# Substitutions in a minibinder against the ATP synthase F1 epsilon subunit

The site on the epsilon subunit of ATP synthase F1 from the Patescibacteria group posed a problem of mixed chemistry. Its strands presented valine, leucine and alanine, which favor nonpolar partners, next to a glutamate and other polar residues that are costly to shield from water. A binder had to cover the first group while accommodating the second. All structures and binding effects described here were computed, and none was measured.

Target sequence, possibly a single domain of the protein: MQINIVKVHGILWSGEADSVTVPAVEGELTVLPHHVPLVTALNHGRLVVKKDSKEIFTHDVDGGVLEVTEKSVTMLL

Starting design, a minibinder of 94 residues: MRRLTTEEIFEIVRRRYPDAEIARLPSGRPVVRVEIDDIVVLIITAGDEITFVAGRIDDDDGGDEGAVRYLRVRRDPAAEIYAAIDEAVEEVRQ

In silico complex, binder last:
Amino acid sequence: MQINIVKVHGILWSGEADSVTVPAVEGELTVLPHHVPLVTALNHGRLVVKKDSKEIFTHDVDGGVLEVTEKSVTMLL
Amino acid sequence: MRRLTTEEIFEIVRRRYPDAEIARLPSGRPVVRVEIDDIVVLIITAGDEITFVAGRIDDDDGGDEGAVRYLRVRRDPAAEIYAAIDEAVEEVRQ
Repeated sequence: MQINIVKVHGILWSGEADSVTVPAVEGELTVLPHHVPLVTALNHGRLVVKKDSKEIFTHDVDGGVLEVTEKSVTMLL
Repeated sequence: MRRLTTEEIFEIVRRRYPDAEIARLPSGRPVVRVEIDDIVVLIITAGDEITFVAGRIDDDDGGDEGAVRYLRVRRDPAAEIYAAIDEAVEEVRQ
């Protein structure tokens, strides 16, 4: 599944992954391939991207937006 | 509580910031972009919540400095949106 993590000045991280775990407003959320479409706010916490059972990218989040579509997962931080 | 479209937010923002524009996330989702000095604010709506993400234009260190504000418009969309932009910009300037 395609992940795009962006800031106002450009792409922070982009790539293929098996899952991403984010601090969503309703609690910690793990997005897997074929997750239903969703747009939600992010809380303070930690973002974790995994591939092949390994954490391939992590980032501290102070807030932002998560967008899940059929084609990609985008986070604006 | 009132839900605003991206276009409605854009019209409100451009009245005070004439150089505001519609930009797009990698997904194609439209967002309102406004540049105030060296600070960029992106404005995104999701349901009844508006999110303001601000940071400096030439921040090349992975985005350590920035601000996020959330707004659910209650009465005066223009005044509340302008205040949220001001607050986000002020936080980045600290």

The starting design faced the target mainly with its strands. Binder residues Val40, Leu42, Ile44, Thr51 and Val53 covered the target's Val8, Val65 and Leu76, while the binder's Ser27 and Arg29 engaged target Glu67. At each step, the binder was altered and compared with the baseline, the best design up to that point.

## Step 1: Leu42Asn

Leu42Asn, in binder strand 3, decreased predicted affinity. The leucine had packed against target Val8 and Leu76, whereas asparagine only grazed them. A new contact between binder Val53 and target Leu77 did not compensate. A short, polar amide was probably a poor cover for these hydrocarbon side chains, and the baseline was unchanged.

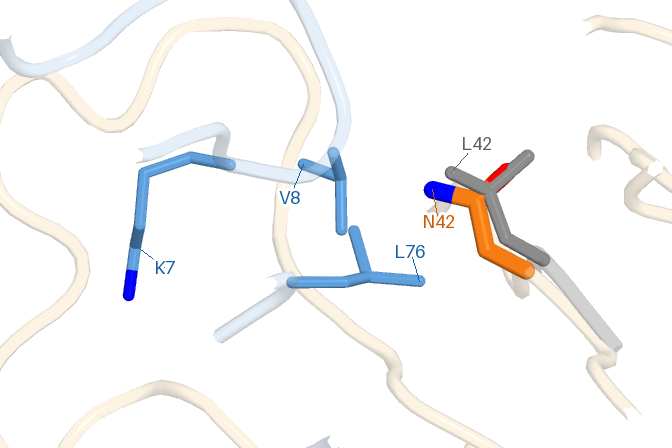
Leu42Asn near target Lys7, Val8 and Leu76, with the old side chain in gray, the new one in orange and target residues in blue. Throughout, dashed lines are the polar contacts of just the one model drawn; a bond that most other predictions lack is treated as absent in the text.

## Step 2: Leu25Tyr

Predicted affinity fell sharply with Leu25Tyr in strand 1. Leucine had rested on target Thr74, and tyrosine extended to Glu67 and Leu76 as well, but binder Pro26 lost its contact with target Val6. The rigid ring may have displaced the adjoining loop, costing more than its wider reach gained. Leucine was retained.

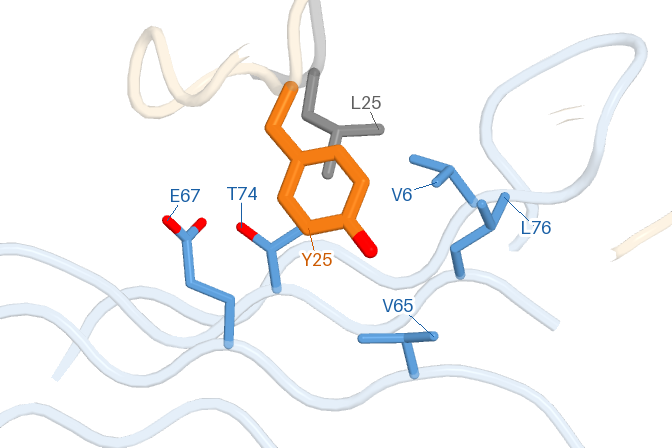
Leu25Tyr with target Val6, Val65, Glu67, Thr74 and Leu76.

## Step 3: Ile44Arg/Val53Ile

Ile44Arg/Val53Ile, in strands 3 and 4, caused a large decrease in predicted affinity and was discarded. Arg44 formed a salt bridge with target Glu67 and still met Leu76, but gave up isoleucine's packing on Val65. Position 53 kept target Leu76 and traded Val8 for Leu77, while binder Pro26 gained target Ile11. Placing a charge within the nonpolar patch was a plausible cause, although the two substitutions were not separated.

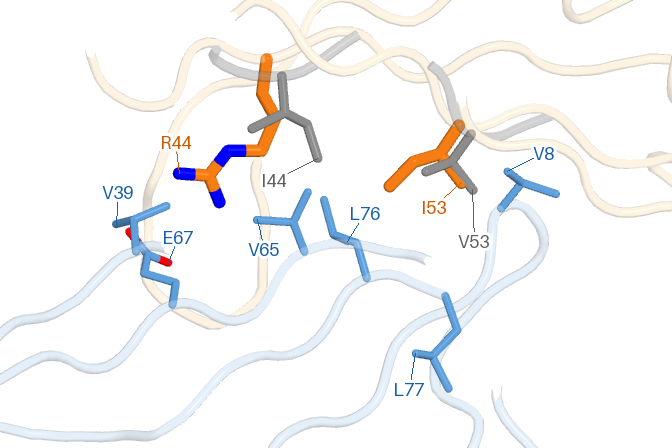
Ile44Arg/Val53Ile with target Val8, Val39, Val65, Glu67, Leu76 and Leu77.

## Step 4: Val40Ile/Ile44Val

Val40Ile/Ile44Val, both in strand 3, increased predicted affinity and became the baseline. Ile40 lay against target Val8, as valine had. The smaller Val44 kept target Val65 but released Leu76. Both positions remained nonpolar and β-branched, which suits a strand, and shifting bulk from one to the other may have improved the fit. Neither substitution could be credited individually.

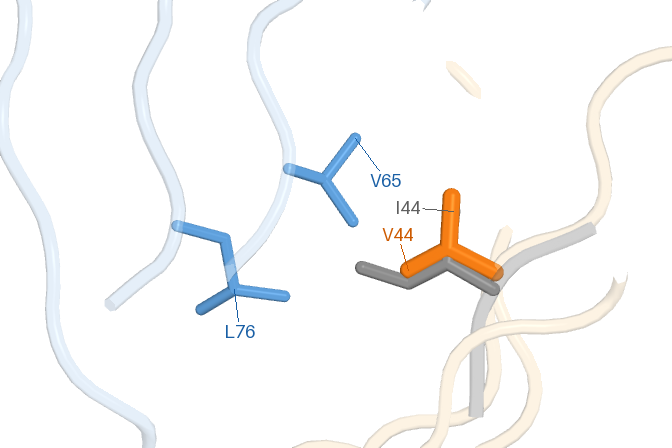
Ile44Val beside target Val65 and Leu76.

## Step 5: Ser27Thr

Ser27Thr, in the loop after strand 1, lowered predicted affinity. Threonine preserved serine's hydrogen bond to target Glu67 and added packing against Glu67 and Thr69, but binder Leu25 came away from target Thr74. The extra methyl group may have shifted a closely fitted loop, so serine stayed.

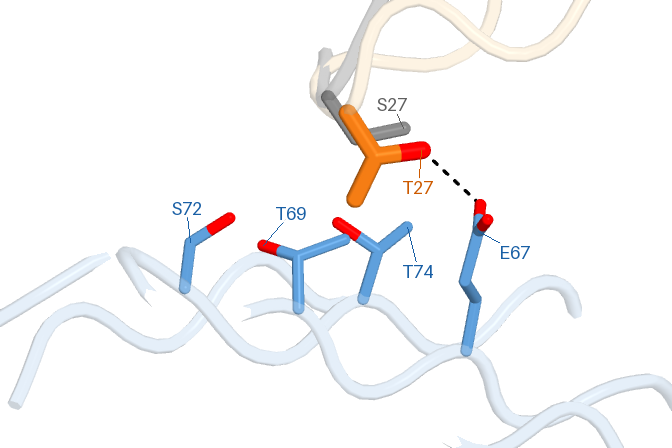
Ser27Thr with target Glu67, Thr69, Ser72 and Thr74.

## Step 6: Leu42Ile/Ala46Phe

Predicted affinity was essentially unchanged by Leu42Ile/Ala46Phe in strand 3. Isoleucine covered target Val8 and Leu76 as leucine had, consistent with a need for nonpolar bulk there. Phe46 extended alanine's contact with target Val39 to Val65 and Glu67, and binder Ile40 gained target His9. The added contact brought no net benefit, and the pair was not adopted.

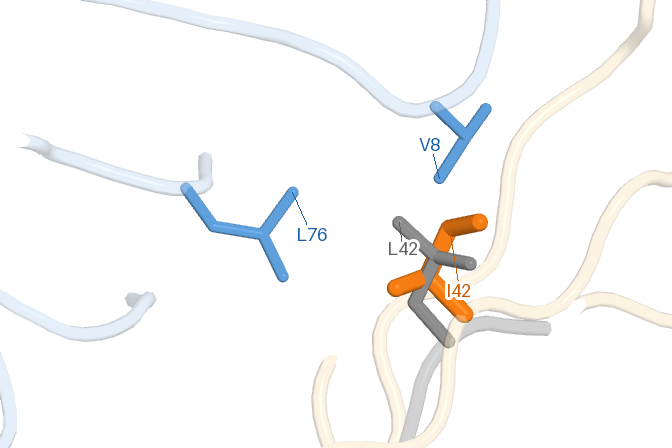
Leu42Ile beside target Val8 and Leu76.

## Step 7: Glu49Leu

With Glu49Leu in strand 4, predicted affinity increased, and the design became the baseline. Both side chains made only marginal contact with target Ala41, so the contacts did not explain the gain. Removing a negative charge from the rim of a nonpolar surface may have lowered the cost of displacing water.

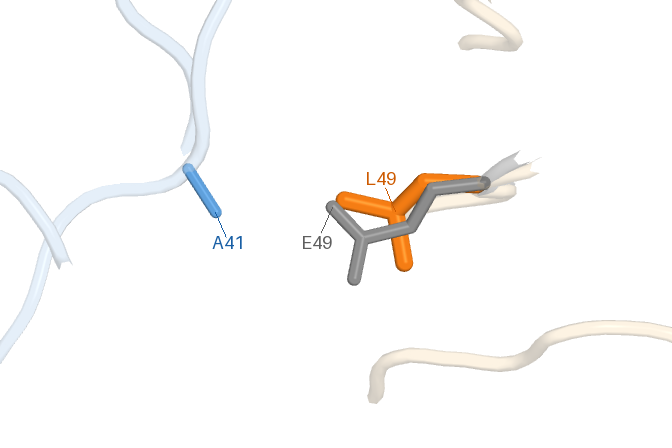
Glu49Leu near target Ala41.

## Step 8: Arg29Phe/Ala54Leu

Arg29Phe/Ala54Leu, in strands 2 and 4, decreased predicted affinity and was dropped. Phenylalanine packed against target Val39 and Glu67 but could not replace arginine's salt bridge to Glu67. Position 54 only brushed target Val8, before and after. Loss of the charge pair was the likelier cause, though an effect of Leu54 could not be excluded.

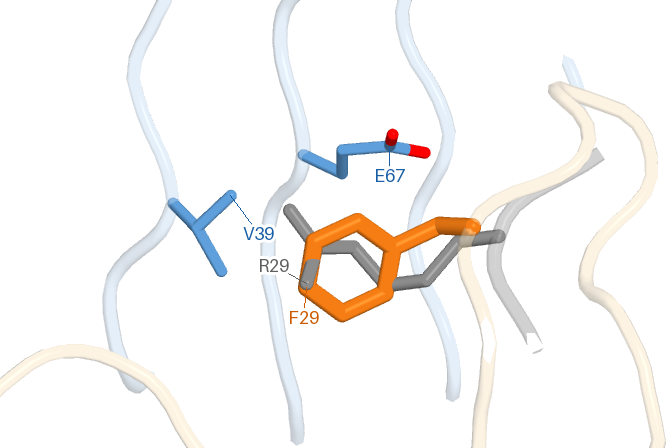
Arg29Phe with target Val39 and Glu67.

## Step 9: Arg2Ile/Leu42Met

Arg2Ile/Leu42Met left predicted affinity about level. Position 2, in the N-terminal loop, had no lasting target contact in either form. In strand 3, the flexible, nonpolar methionine took over leucine's packing on target Val8 and Leu76, and binder Arg56 gained a backbone hydrogen bond to target His9. The baseline stood.

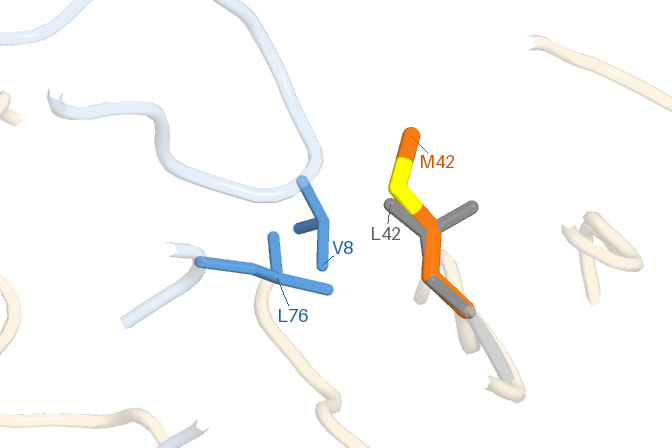
Leu42Met, from Arg2Ile/Leu42Met, with target Val8 and Leu76.

## Step 10: Leu42Met/Glu90Ala

No appreciable change in predicted affinity followed Leu42Met/Glu90Ala. Met42 again covered target Val8 and Leu76, and binder Leu25 additionally reached Leu76. Position 90, in helix 2, made no stable contact with the target as either glutamate or alanine. The pair was not carried forward.

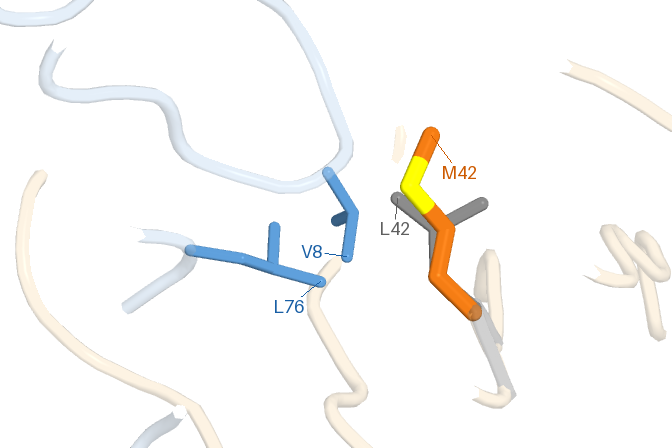
Leu42Met, from Leu42Met/Glu90Ala, with target Val8 and Leu76.

## Step 11: Leu42Met

Leu42Met alone had a neutral effect on predicted affinity, and the baseline kept leucine. Methionine met the same target residues, Val8 and Leu76. Together with the asparagine and isoleucine variants, this suggested that position 42 needed a sizable hydrophobic side chain but tolerated different shapes.

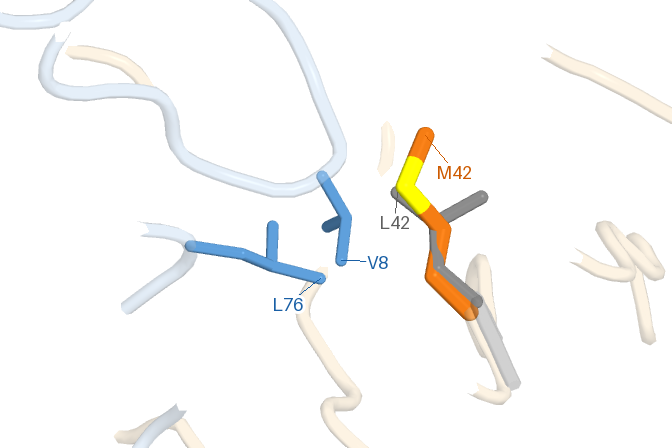
The single substitution Leu42Met beside target Val8 and Leu76.

## Step 12: Glu80Val

Glu80Val, in helix 2, decreased predicted affinity and was not kept. Neither residue touched the target consistently, so the contacts offered no explanation. Valine is less favorable in helices than glutamate, and an indirect effect on the binder's fold was possible.

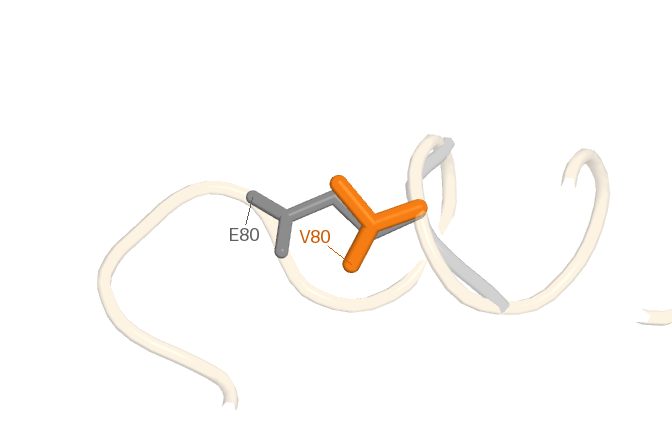
Glu80Val, with no target residue close enough to be drawn.

## Step 13: Met1His/Leu42Met

Predicted affinity increased with Met1His/Leu42Met, and both substitutions entered the baseline. Met42 maintained the packing on target Val8 and Leu76, while the N-terminal residue had no persistent target contact before or after. Because Leu42Met alone had been neutral on the same baseline, the gain pointed to His1 or to the combination. The contacts revealed no mechanism.

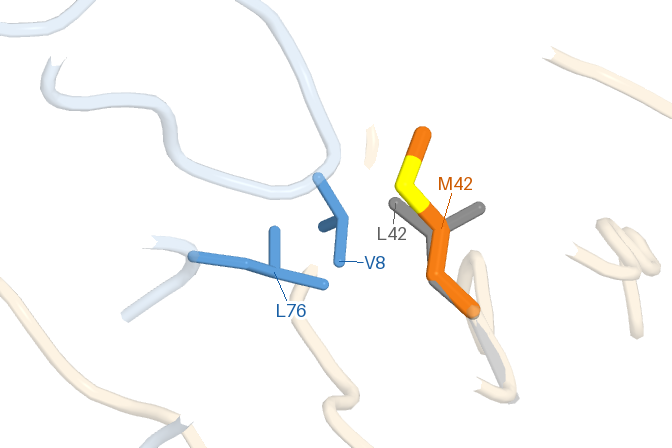
Leu42Met, from Met1His/Leu42Met, with target Val8 and Leu76.

## Step 14: Arg2Ile

Arg2Ile on its own made little difference to predicted affinity. Neither the charged nor the nonpolar side chain engaged the target steadily from this terminal loop, in keeping with the neutral result in step 9. Arginine remained.

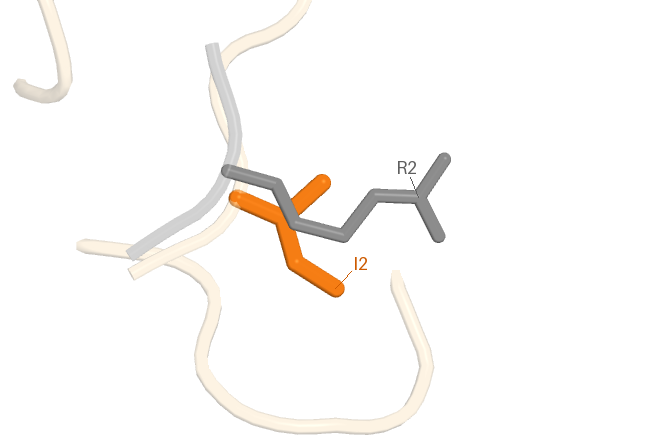
Arg2Ile, with no target residue near enough to be shown.

## Step 15: Asp59Asn

Predicted affinity held steady with Asp59Asn, in the loop after strand 4. Aspartate had packed against target His9, whereas asparagine made a backbone hydrogen bond to it. The negative charge therefore appeared dispensable at this edge of the site, but the baseline was not replaced.

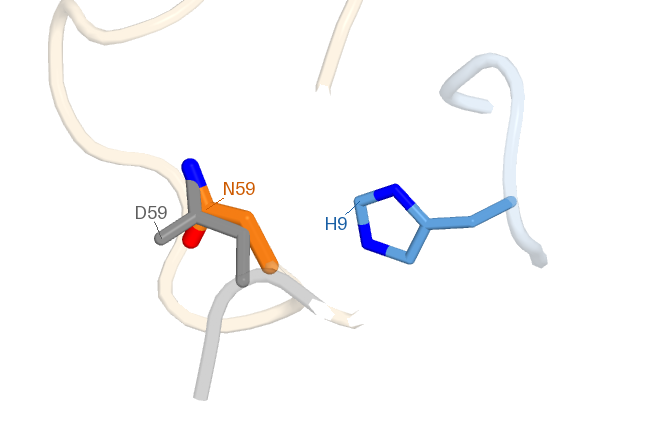
Asp59Asn beside target His9.

## Step 16: Leu25Met/Thr51Tyr

Leu25Met/Thr51Tyr, in strands 1 and 4, produced a decrease in predicted affinity and was set aside. Met25 kept target Thr74 and added Glu67. Thr51 had only skimmed target Gly64 and Val65, whereas tyrosine packed against Val39, Thr40, Ala41 and Val65. Binder Asp59 also gained a salt bridge to target Lys7.

However, binder Val44 lost target Val65, binder Val53 lost target Val8, and binder Tyr70 lost its hydrogen bond to the backbone of target Leu42. The new ring may have propped the surfaces apart, although Met25 could also have contributed.

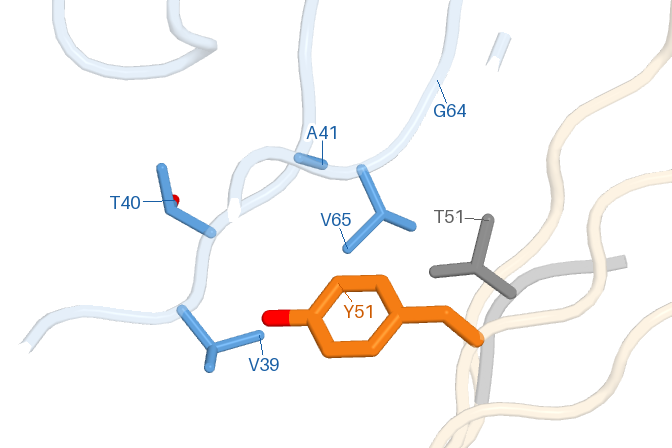
Thr51Tyr with target Val39, Thr40, Ala41, Gly64 and Val65.

## Step 17: Leu25Val/Arg29Leu

A steep decrease in predicted affinity accompanied Leu25Val/Arg29Leu, in strands 1 and 2. The shorter Val25 scarcely reached target Thr74, and Leu29 lay against target Glu67 without the salt bridge. Weaker packing and a carboxylate deprived of its counter-charge could both have contributed, in unknown proportions. Leu25 and Arg29 were retained.

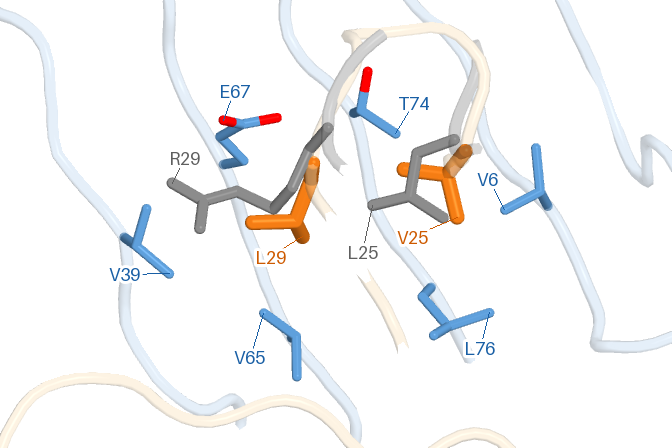
Leu25Val/Arg29Leu with target Val6, Val39, Val65, Glu67, Thr74 and Leu76.

## Step 18: Ala46Phe/Arg56Lys

Ala46Phe/Arg56Lys, in strands 3 and 4, left predicted affinity roughly where it was and was not adopted. Phe46 spread from target Val39 onto Thr40, Ala41 and Val65, while Lys56 lost the backbone hydrogen bond that arginine had made to target His9. Binder Leu25 and Arg29 gained target Leu76 and Val39, respectively, and binder Val68 lost target Gly64. These changes may have offset one another. As in step 6, a design with a ring at position 46 showed no net advantage.

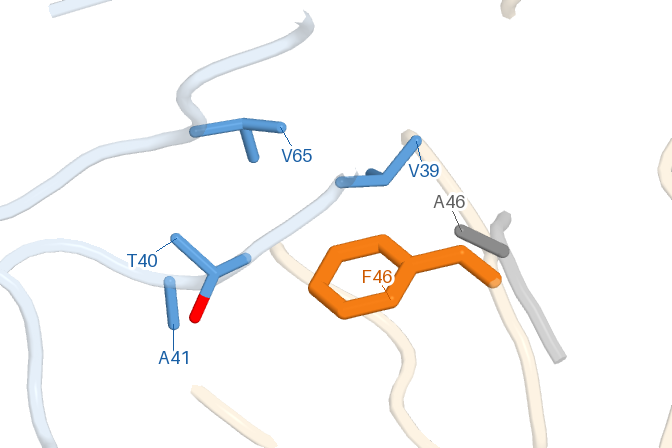
Ala46Phe with target Val39, Thr40, Ala41 and Val65.

## Final design: Met1His/Val40Ile/Leu42Met/Ile44Val/Glu49Leu

The best design was the baseline set in step 13, which included the substitutions from steps 4 and 7. Its predicted affinity was far higher than that of the starting design, and its interface was modelled with confidence.

Final sequence: HRRLTTEEIFEIVRRRYPDAEIARLPSGRPVVRVEIDDIIVMIVTAGDLITFVAGRIDDDDGGDEGAVRYLRVRRDPAAEIYAAIDEAVEEVRQ

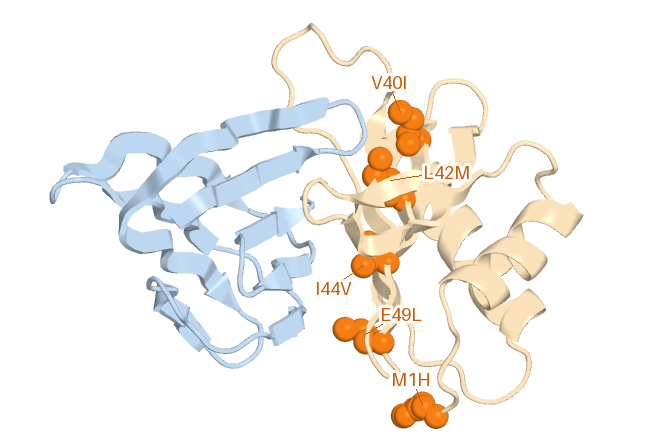
The final complex, with the target in pale blue, the binder in pale orange and side chains that differ from the start as orange spheres.

## What the predictions favored at this site

The predictions favored a nonpolar center of moderately sized side chains. Binder Ile40, Met42, Val44 and Val53 together covered target Val8, Val65 and Leu76. Position 42 accepted leucine or methionine, and isoleucine in a paired substitution. At the rim, alanine sufficed at binder position 46 against target Val39, and leucine was preferred to glutamate at position 49.

Target Glu67 was best served by the small hydroxyl side chain of binder Ser27 and the positive charge of binder Arg29. Nearby, binder Leu25 rested on target Thr74, and every design that replaced it fared worse. Other contacts persisted without being probed directly: binder Pro26 met target Asn4 and Val6, binder Val68 met target Gly63 and Gly64, and binder Tyr70 packed on target Ala41 while hydrogen-bonding to the backbone of target Leu42 and Gly64. Binder Arg56 and Asp59 bordered target His9, an edge that tolerated conservative changes.

The predictions disfavored asparagine at binder position 42, tyrosine at 25, threonine at 27 and, away from the interface, valine at 80. Paired substitutions also argued, less directly, against a charge at 44, a large ring at 51 and loss of the Arg29 salt bridge. Overall, the predictions favored preserving the close nonpolar fit and the polar partners of target Glu67 over adding contacts that displaced existing ones.